# Reading a minibinder's interface with a putative nuclease

The binder covers a patch of a putative nuclease where aromatic and aliphatic side chains on strands and loops lie beside a helix, with charged groups around the rim. The binder has 72 residues and meets this surface through its second and third helices.

Target sequence: MATTPEGRVKNRLKAMLKKLNVWYYMPQAGPFGRAGIPDLILIVEGRFVGVECKADRRKKPTPLQVTAMQQIEDAGGKCFVVCDYDTQDELERWITDASDTEGSRFST

Starting binder: EDYEEIFDEALKMATEISSAEDLDPEAKKAIEQFKKFFDRYEDKADDPKKRILFEWAIEIFKEILAEWEKEQ

Backbone model:
């Protein structure tokens, strides 16, 4: 019942983030008066990261979601769309790379 | 608006809470990342394109602090 295809993607993603000890936040519906905010917000070594979850590769972000993700990236953050193991692995590698370089490569 | 003053107050609260003996490990992790975020973007606060990210980050940070205060 409560587990939709997108919800299964979200649950698997949350498990990976907990394994990596990464803090995340899930905004409530329409928080802060802005439509299109990503499903999860992370902060990794000080970078604001937006993650949009979709049930599969055929599901596209809405125009509002695309706009919000562009705003995050324009501000120096980073965004991902996670819908399967490959896209989750891409996020995992990015997080691991950011954490492994104790800031000398990412500071500044 | 006056984001530097808001930054300073948020950092003071985070510092006071982080020195509390019963701070939840998840709260500590969140507070450390927000301190790094605010430090990373400190001199970019006047860019309109970055303002929305600051607004979101500050609102989330305040919600986290309020949640931890209720648990005390």
């Amino acid at each position: 019942m409560a587990t939709t295809p997108e919800g299964r993607v979200k649950n698997r993603l949350k498990a990976m983030l907990k394994k990596l000890n990464v803090w995340y936040y899930m905004p409530q519906a329409g928080p802060f008066g802005r439509a299109g905010i990503p499903d999860l917000i992370l902060i990794v070594e000080g970078r604001f990261v937006g993650v949009e979850c979709k049930a599969d590769r055929r599901k596209k972000p809405t125009p509002l979601q695309v706009t919000a993700m562009q705003q995050i990236e324009d501000a120096g953050g980073k965004c991902f769309v996670v819908c399967d193991y490959d896209t989750q692995d891409e996020l995992e590698r990015w997080i691991t790379d950011a954490s492994d370089t104790e800031g000398s490569r990412f500071s500044t | 608006e006056d984001y530097e003053e808001i930054f300073d107050e948020a950092l003071k609260m985070a510092t006071e809470i982080s020195s509390a003996e019963d701070l939840d490990p998840e709260a500590k992790k969140a507070i450390e990342q927000f301190k790094k975020f605010f430090d990373r973007y400190e001199d970019k606060a006047d860019d309109p394109k970055k303002r929305i990210l600051f607004e979101w980050a500050i609102e989330i940070f305040k919600e986290i602090l309020a949640e931890w205060e209720k648990e005390q």

All structures and binding effects here are computational estimates that only experiments could confirm. Each candidate adds mutations to the running best and is compared with it. Mutated residues always belong to the binder, and target residues are identified as such.

## Glu26 to His, Leu53 to Trp, Ile64 to Leu

Is predicted binding diminished in this candidate? Yes, diminished.

Trp53 meets the same target residues as leucine did (Phe48, Ile72, Ala75), so its bulk reaches nothing new. Leu64 keeps the contact with target Trp23, but His26 only grazes that ring. Binder Lys29 also loses its hydrogen bond to target Asn21. The starting design remains the running best.

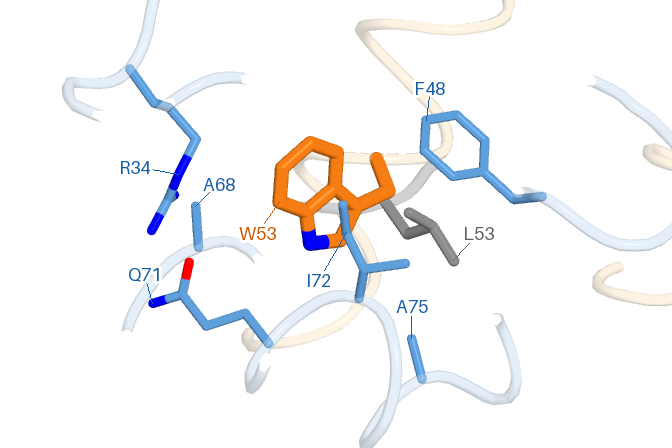
Leu53 to Trp near target Phe48, Ile72 and Ala75, with the old side chain gray, the new one orange and target residues blue. Here and below, any dashes link polar atoms that lie close in one sampled model; the text follows the consensus of the predictions, so the two can differ.

## Glu55 to Arg, Ile60 to Leu

Does this pair raise, lower or preserve predicted binding? It lowers it.

Position 55 has no steady target contact either way. Ile60 nestles among target Trp23, Tyr25, Phe32 and Ile41, whereas leucine keeps only Tyr25 and Ile41. Isoleucine's branching may fit this aromatic patch better. Neither mutation is kept.

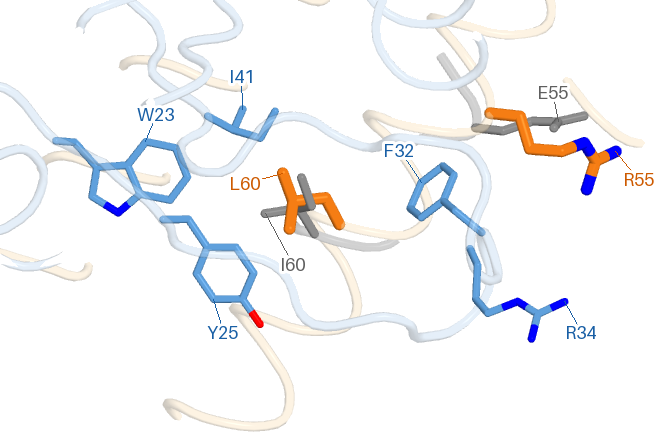
Ile60 to Leu and Glu55 to Arg, with target Trp23, Tyr25, Phe32, Arg34 and Ile41.

## Ala30 to Met, Lys50 to Val

Are these mutations bad news for binding? No, the prediction is about neutral.

Met30 rests against target Trp23 just as alanine does, while Val50 loosens the contact with target Ala75. Small gains and losses elsewhere may cancel. The running best is unchanged.

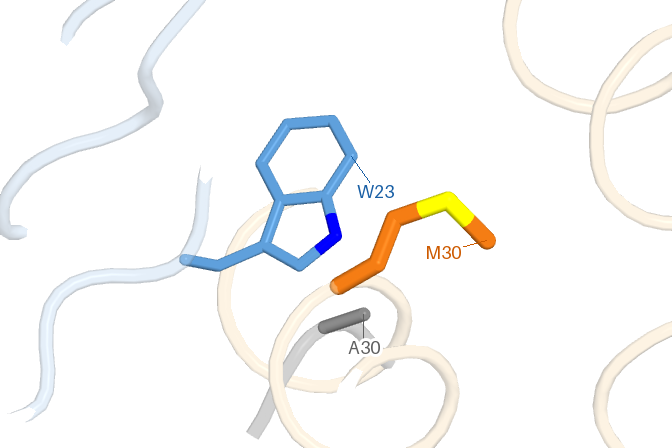
Ala30 to Met beside target Trp23.

## Gln33 to His, Phe34 to Arg, Glu55 to Lys

Would this trio make the binder worse or better? Far worse, by prediction.

The model cannot place this candidate reliably, so its contacts are unknown. In the running best, Gln33 hydrogen-bonds to the backbone of target Glu45 and Gly46, and Phe34 covers target Trp23 and Ile43. Putting a charge on that hydrophobic surface is plausibly costly. All three mutations are dropped.

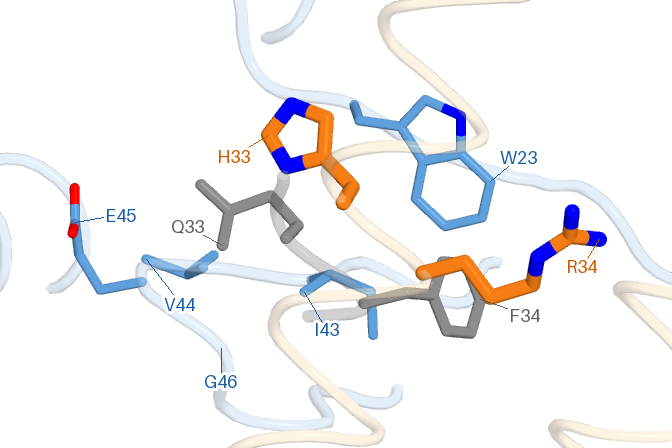
Gln33 to His and Phe34 to Arg, with target Trp23, Ile43, Glu45 and Gly46.

## Lys29 to Phe, Lys49 to Tyr, Glu55 to Tyr

Briefly, what do these aromatics do to predicted binding? They impair it.

Phe29 still lies against target Asn21 and Trp23 but cannot form lysine's hydrogen bond. Tyr49 merely brushes the target, and Tyr55 finds no lasting partner. Binder Gln33 also loses its bonds to the target backbone. The candidate is set aside.

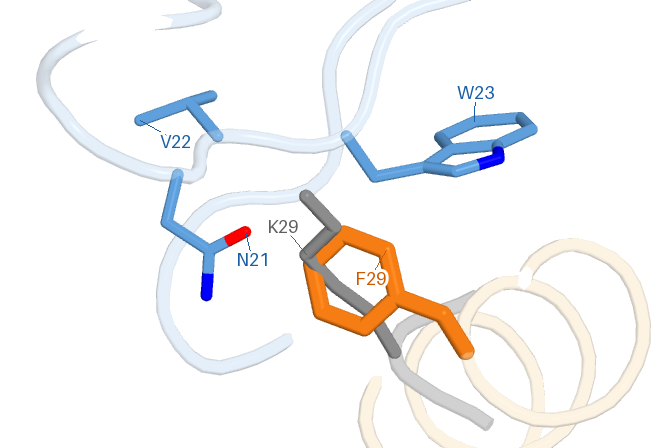
Lys29 to Phe near target Asn21, Val22 and Trp23.

## Lys29 to Gly, Phe34 to Tyr

Does modelled binding weaken in this candidate? Yes, it weakens.

Tyr34 retains phenylalanine's contacts with target Trp23 and Ile43. Gly29, lacking a side chain, gives up target Asn21 and most contact with Trp23, and glycine can also destabilize a helix. Binder Gln33 again loses its backbone bonds. The starting design stays.

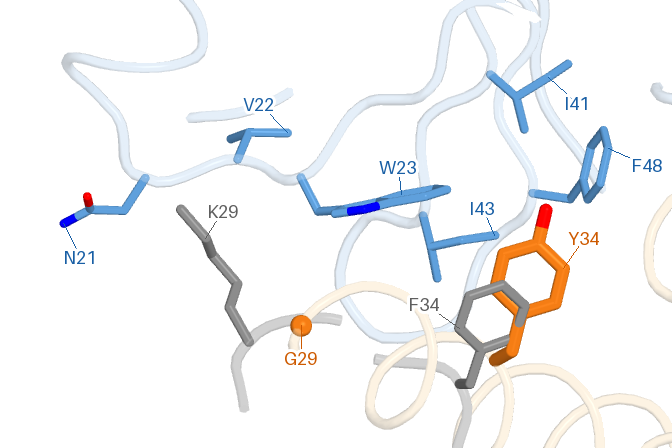
Phe34 to Tyr and Lys29 to Gly, with target Asn21, Trp23 and Ile43.

## Asp22 to Asn, Leu53 to Ile, Glu59 to Asp

Is computed binding raised, lowered or preserved here? It is raised.

Ile53 keeps leucine's hydrophobic partners, target Phe48, Ile72 and Ala75. The shorter Asp59 trades contact with target Phe32 for a salt bridge to target Arg34, and binder Trp56 gains a hydrogen bond to the backbone of target Gly33. Asn22 stays off the interface. The new polar contacts may outweigh binder Tyr41's lost bond to target Gly76. This candidate becomes the running best.

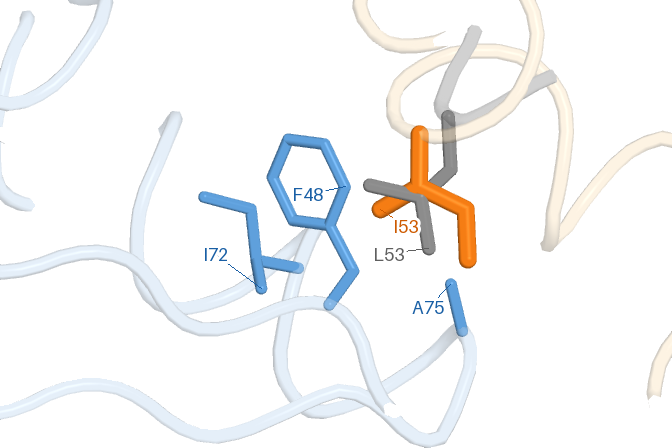
Leu53 to Ile among target Phe48, Ile72 and Ala75.

## Ala14 to Val, Lys29 to Leu, Ile52 to Val

Do these mutations spell trouble for binding? Yes, predicted binding suffers.

Leu29 loses the hydrogen bond to target Asn21 and the contact with target Val22. The smaller Val52 reaches target Gln71 but no longer Ala68, and position 14 lies away from the target. Thinner packing could explain the decline, though no mutation is tested alone. None is kept.

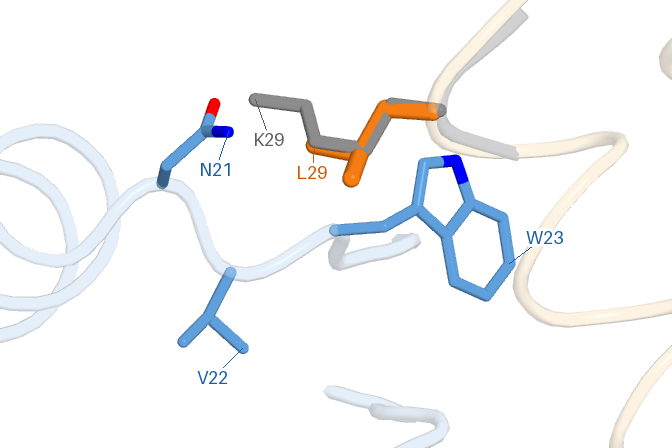
Lys29 to Leu near target Asn21, Val22 and Trp23.

## Glu26 to Arg, Lys36 to Gln, Lys49 to Phe

Should we expect a worse binder or a better one? A much worse one.

Lys36 forms a salt bridge with target Glu45, which neutral glutamine cannot replace. Arg26 loses a faint contact with target Trp23, and Phe49 only skims the surface. The missing charge pair is a plausible cause, though binder Ile60 also slips off target Trp23. The running best stands.

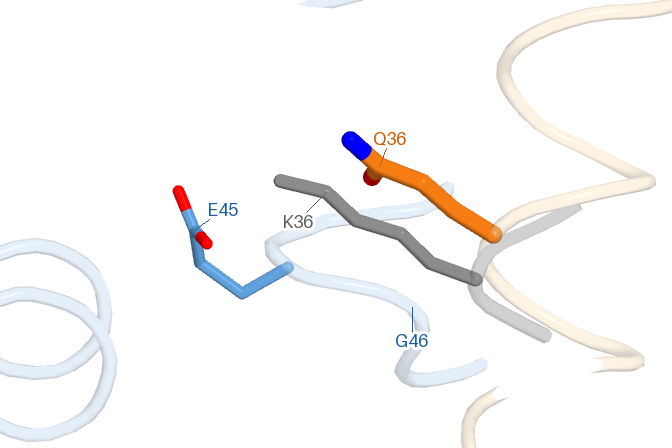
Lys36 to Gln beside target Glu45 and Gly46.

## Lys29 to Gln, Arg40 to Glu, Ile52 to Leu

In short, what is the modelled effect on binding? It is impaired.

Gln29 still hydrogen-bonds to target Asn21, and Leu52 keeps target Gln71 but loses Ala68. Glu40 gives up arginine's bond to the backbone of target Glu45 and its contact with target Arg47. A carboxylate cannot donate that bond, and nearby Glu45 may repel it. These mutations are discarded.

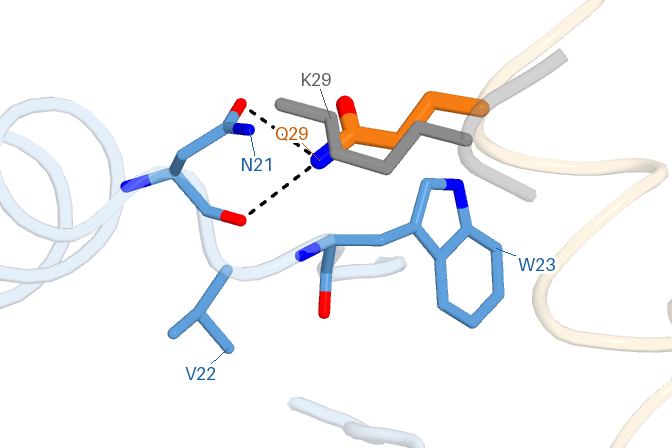
Lys29 to Gln near target Asn21, Val22 and Trp23.

## Lys29 to Leu, Asp39 to Ile, Trp56 to Met

Is predicted binding reduced in this candidate? No, it is enhanced.

Leu29 lies against target Asn21, Val22 and Trp23, without lysine's hydrogen bond, while Ile39 has no steady target contact. Met56 keeps target Phe48 and Ile72 but surrenders much of tryptophan's reach, and the salt bridges to target Arg34 disappear. Flexible methionine may let its neighbors settle, as binder Ile52 now reaches target Ile72, but the contacts do not clearly explain the gain. Leu29 also appeared in a weaker candidate, so it earns no separate credit. All three mutations enter the running best.

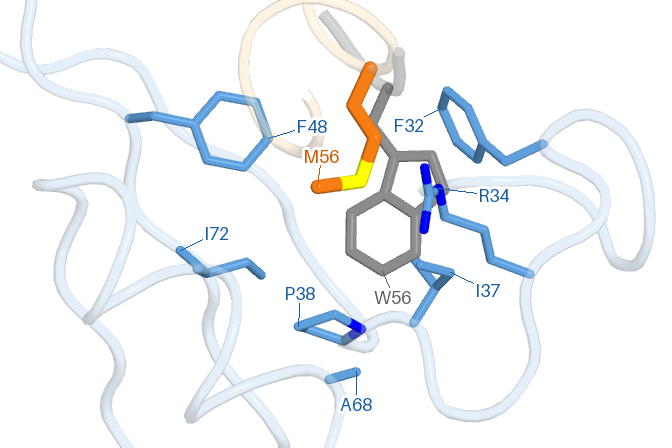
Trp56 to Met, with target Arg34, Ile37, Phe48 and Ile72.

## Lys28 to Arg, Lys50 to Ala

Does this pair raise, lower or preserve modelled binding? It raises it.

Position 28 makes no steady target contact, and Ala50 touches target Ala75 as lysine did. The clearest change is at binder Tyr41, which gains contact with target Arg47 and a hydrogen bond to the backbone of target Phe48. A small, helix-friendly alanine may allow a closer fit. Both mutations are carried forward.

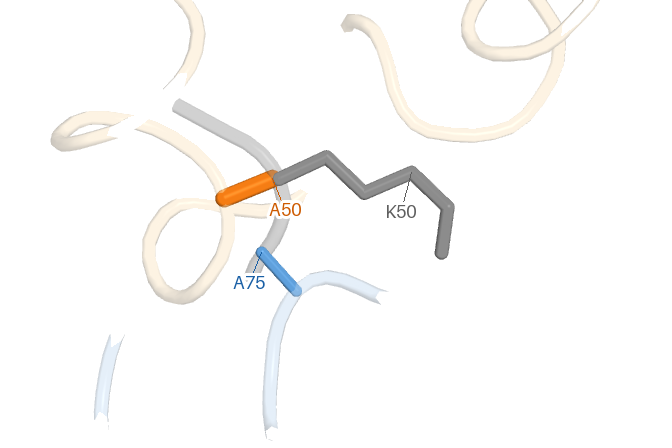
Lys50 to Ala beside target Ala75.

## Arg40 to Glu, Lys49 to Asn

Is this pair bad news for binding? Yes, predicted binding falls sharply.

Glu40 leaves target Glu45, Gly46 and Arg47 and touches target Phe106 instead, while Asn49 remains marginal. Binder Tyr41 loses its packing against target Phe48. Both candidates containing Glu40 decline, suggesting that arginine's backbone bond and packing outweigh its closeness to the like-charged Arg47. Neither mutation is kept.

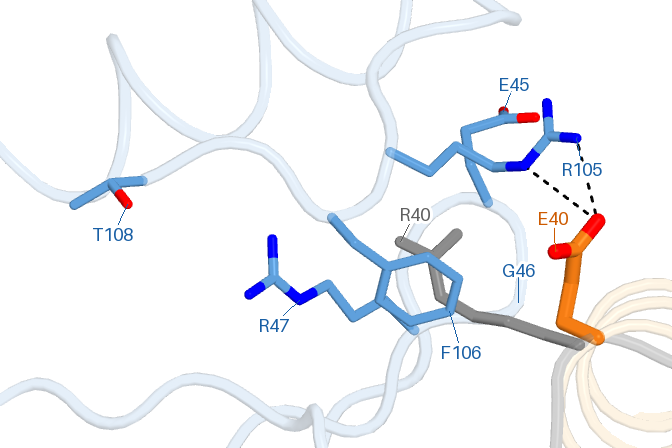
Arg40 to Glu, with target Glu45, Gly46, Arg47 and Phe106.

## Tyr41 to Trp, Lys49 to Tyr, Glu63 to Phe

Would these larger rings make the binder worse or better? Much worse, the model suggests.

Tyr41 hydrogen-bonds to the backbone of target Phe48 and Gly76. Tryptophan bonds to target Gly46 instead and loses contact with Arg47 and Phe48. Phe63 still touches target Tyr25 but cannot hydrogen-bond to it, and Tyr49 adds little. Extra bulk seems a poor exchange for well-placed polar groups. The running best holds.

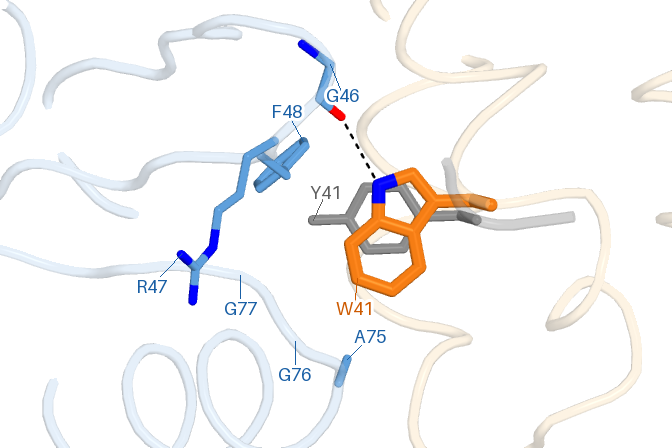
Tyr41 to Trp, with target Gly46, Arg47, Phe48, Ala75 and Gly76.

## Glu1 to Met, Ile64 to Thr

Briefly, how does predicted binding respond? It is severely impaired.

Position 1 has no steady target contact, and position 64 only grazes target Trp23 with either side chain. Binder Tyr41 and Lys44 lose contact with target Arg47 and Ala75, respectively, but the contacts at the mutated sites do not explain so large a drop. The pair is dropped.

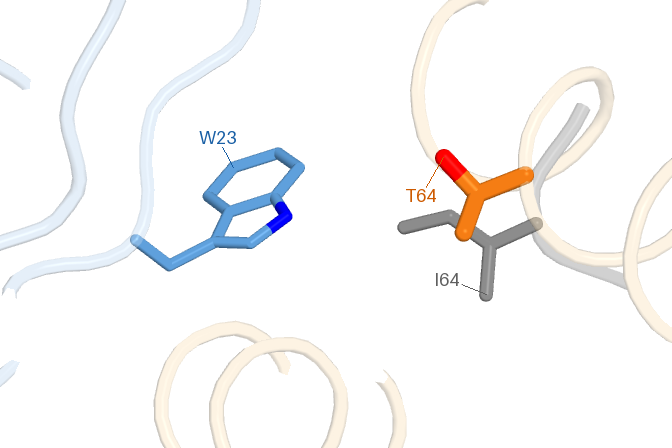
Ile64 to Thr beside target Trp23.

## Glu4 to Lys, Tyr41 to Gln, Glu63 to Asp

Is computed binding diminished here? Yes, greatly.

Asp63 preserves the hydrogen bond to target Tyr25, and position 4 is off the interface. Gln41, however, loses all of tyrosine's steady contacts. Together with the tryptophan candidate, this suggests that the site suits tyrosine's particular pairing of ring and hydroxyl. Nothing is carried forward.

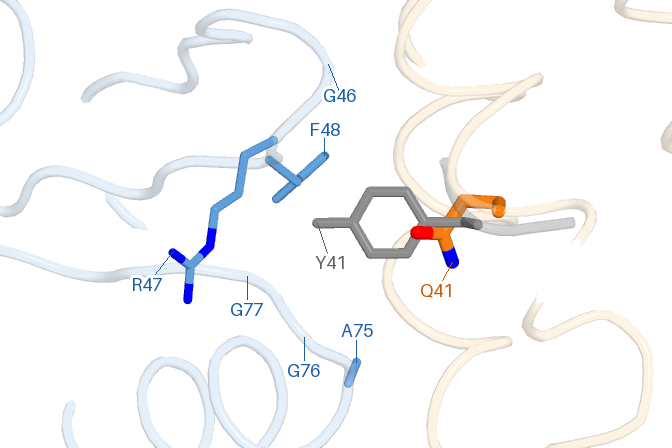
Tyr41 to Gln, with target Arg47, Phe48 and Gly76.

## Ile64 to Thr, Glu67 to Lys

Is predicted binding raised, lowered or preserved by this pair? It is lowered substantially.

Position 67 has no lasting target partner, and Thr64 again just brushes target Trp23. Binder Tyr41, Lys44 and Ile52 lose contacts farther away. Two large declines with Thr64 hint that isoleucine supports the binder's own helical packing, though threonine is never tested alone. The running best is retained.

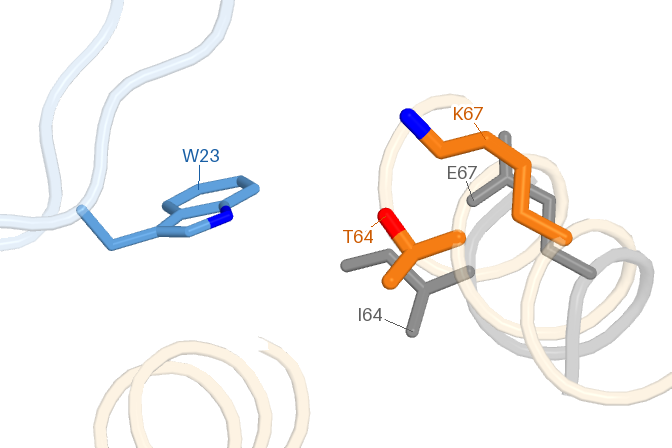
Ile64 to Thr and Glu67 to Lys, with target Trp23.

## Phe37 to Met, Lys49 to Leu, Ala50 to Val

Is this trio unwelcome news for binding? Yes, modelled binding suffers badly.

Met37 keeps phenylalanine's partners, target Ile43, Gly46 and Phe48. Leu49 stays peripheral, and Val50 loosens its hold on target Ala75. Binder Arg40 and Tyr41 lose hydrogen bonds to the backbone of target Glu45 and Phe48, so the rigid ring at 37 or the small residue at 50 may help position them. The mutations are set aside.

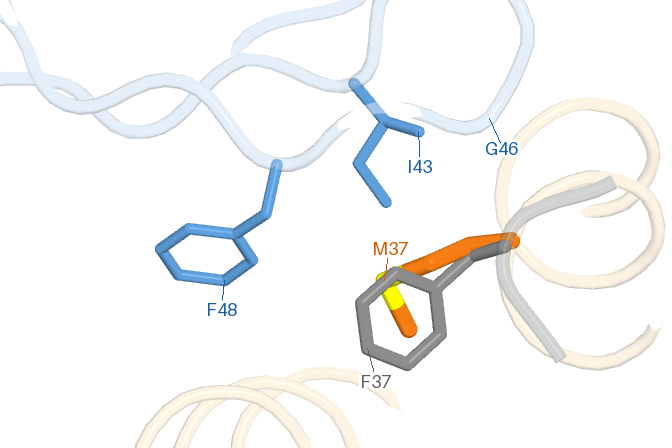
Phe37 to Met among target Ile43, Gly46 and Phe48.

## Phe34 to Val, Lys44 to Ser, Glu55 to Asp

Would this candidate be expected to bind worse or better? Far worse.

Valine appears too short to replace Phe34, losing target Trp23 and scarcely reaching target Ile43. Ser44 gives up lysine's contact with target Ala75, while position 55 stays in faint contact with target Arg34. Binder Gln33, Phe37 and Tyr41 also lose contacts, suggesting wider loosening. None of the three is kept.

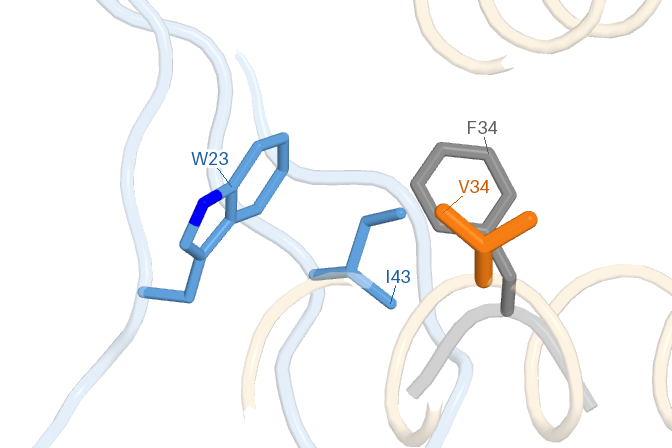
Phe34 to Val, with target Trp23 and Ile43.

## What this target wants from a binder

The overall best design carries Asp22 to Asn, Lys28 to Arg, Lys29 to Leu, Asp39 to Ile, Lys50 to Ala, Trp56 to Met and Glu59 to Asp, along with Leu53 to Ile. It is predicted to bind far better than the start, with a confidently modelled interface.

Final binder: EDYEEIFDEALKMATEISSAENLDPEARLAIEQFKKFFIRYEDKADDPKARIIFEMAIDIFKEILAEWEKEQ

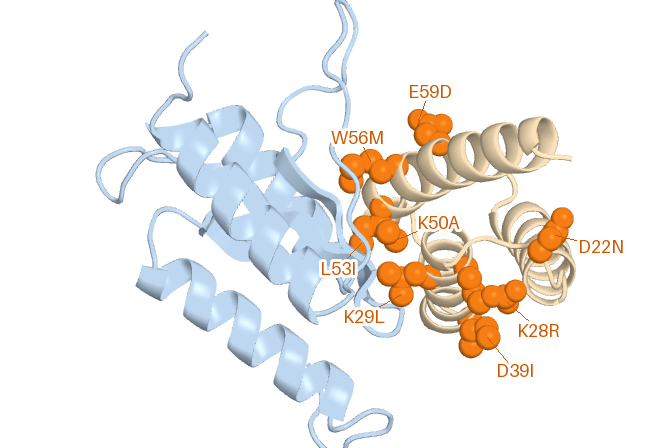
The whole final complex, with the target pale blue, the binder pale orange and side chains that differ from the start as orange spheres.

Because mutations arrive in groups, preferences at single positions remain inferences. The predictions favor a well-fitted hydrophobic center. Binder Phe34 and Phe37 cover target Trp23, Ile43 and Phe48, with binder Leu29 and Ile60 also meeting Trp23. Binder Ile52, Ile53 and Met56 supply medium-sized nonpolar chains around target Ile72, and a small Ala50 sits against target Ala75.

Around that center, the predictions favor precise polar contacts. Binder Gln33, Arg40 and Tyr41 hydrogen-bond to exposed target backbone, binder Lys36 pairs with target Glu45, and binder Glu63 bonds to target Tyr25.

They disfavor candidates with a charged or small residue at binder position 34, no positive charge at 36, glutamate at 40, tryptophan or glutamine at 41, or threonine at 64. Added bulk at the marginal positions 49 and 55 shows no predicted benefit.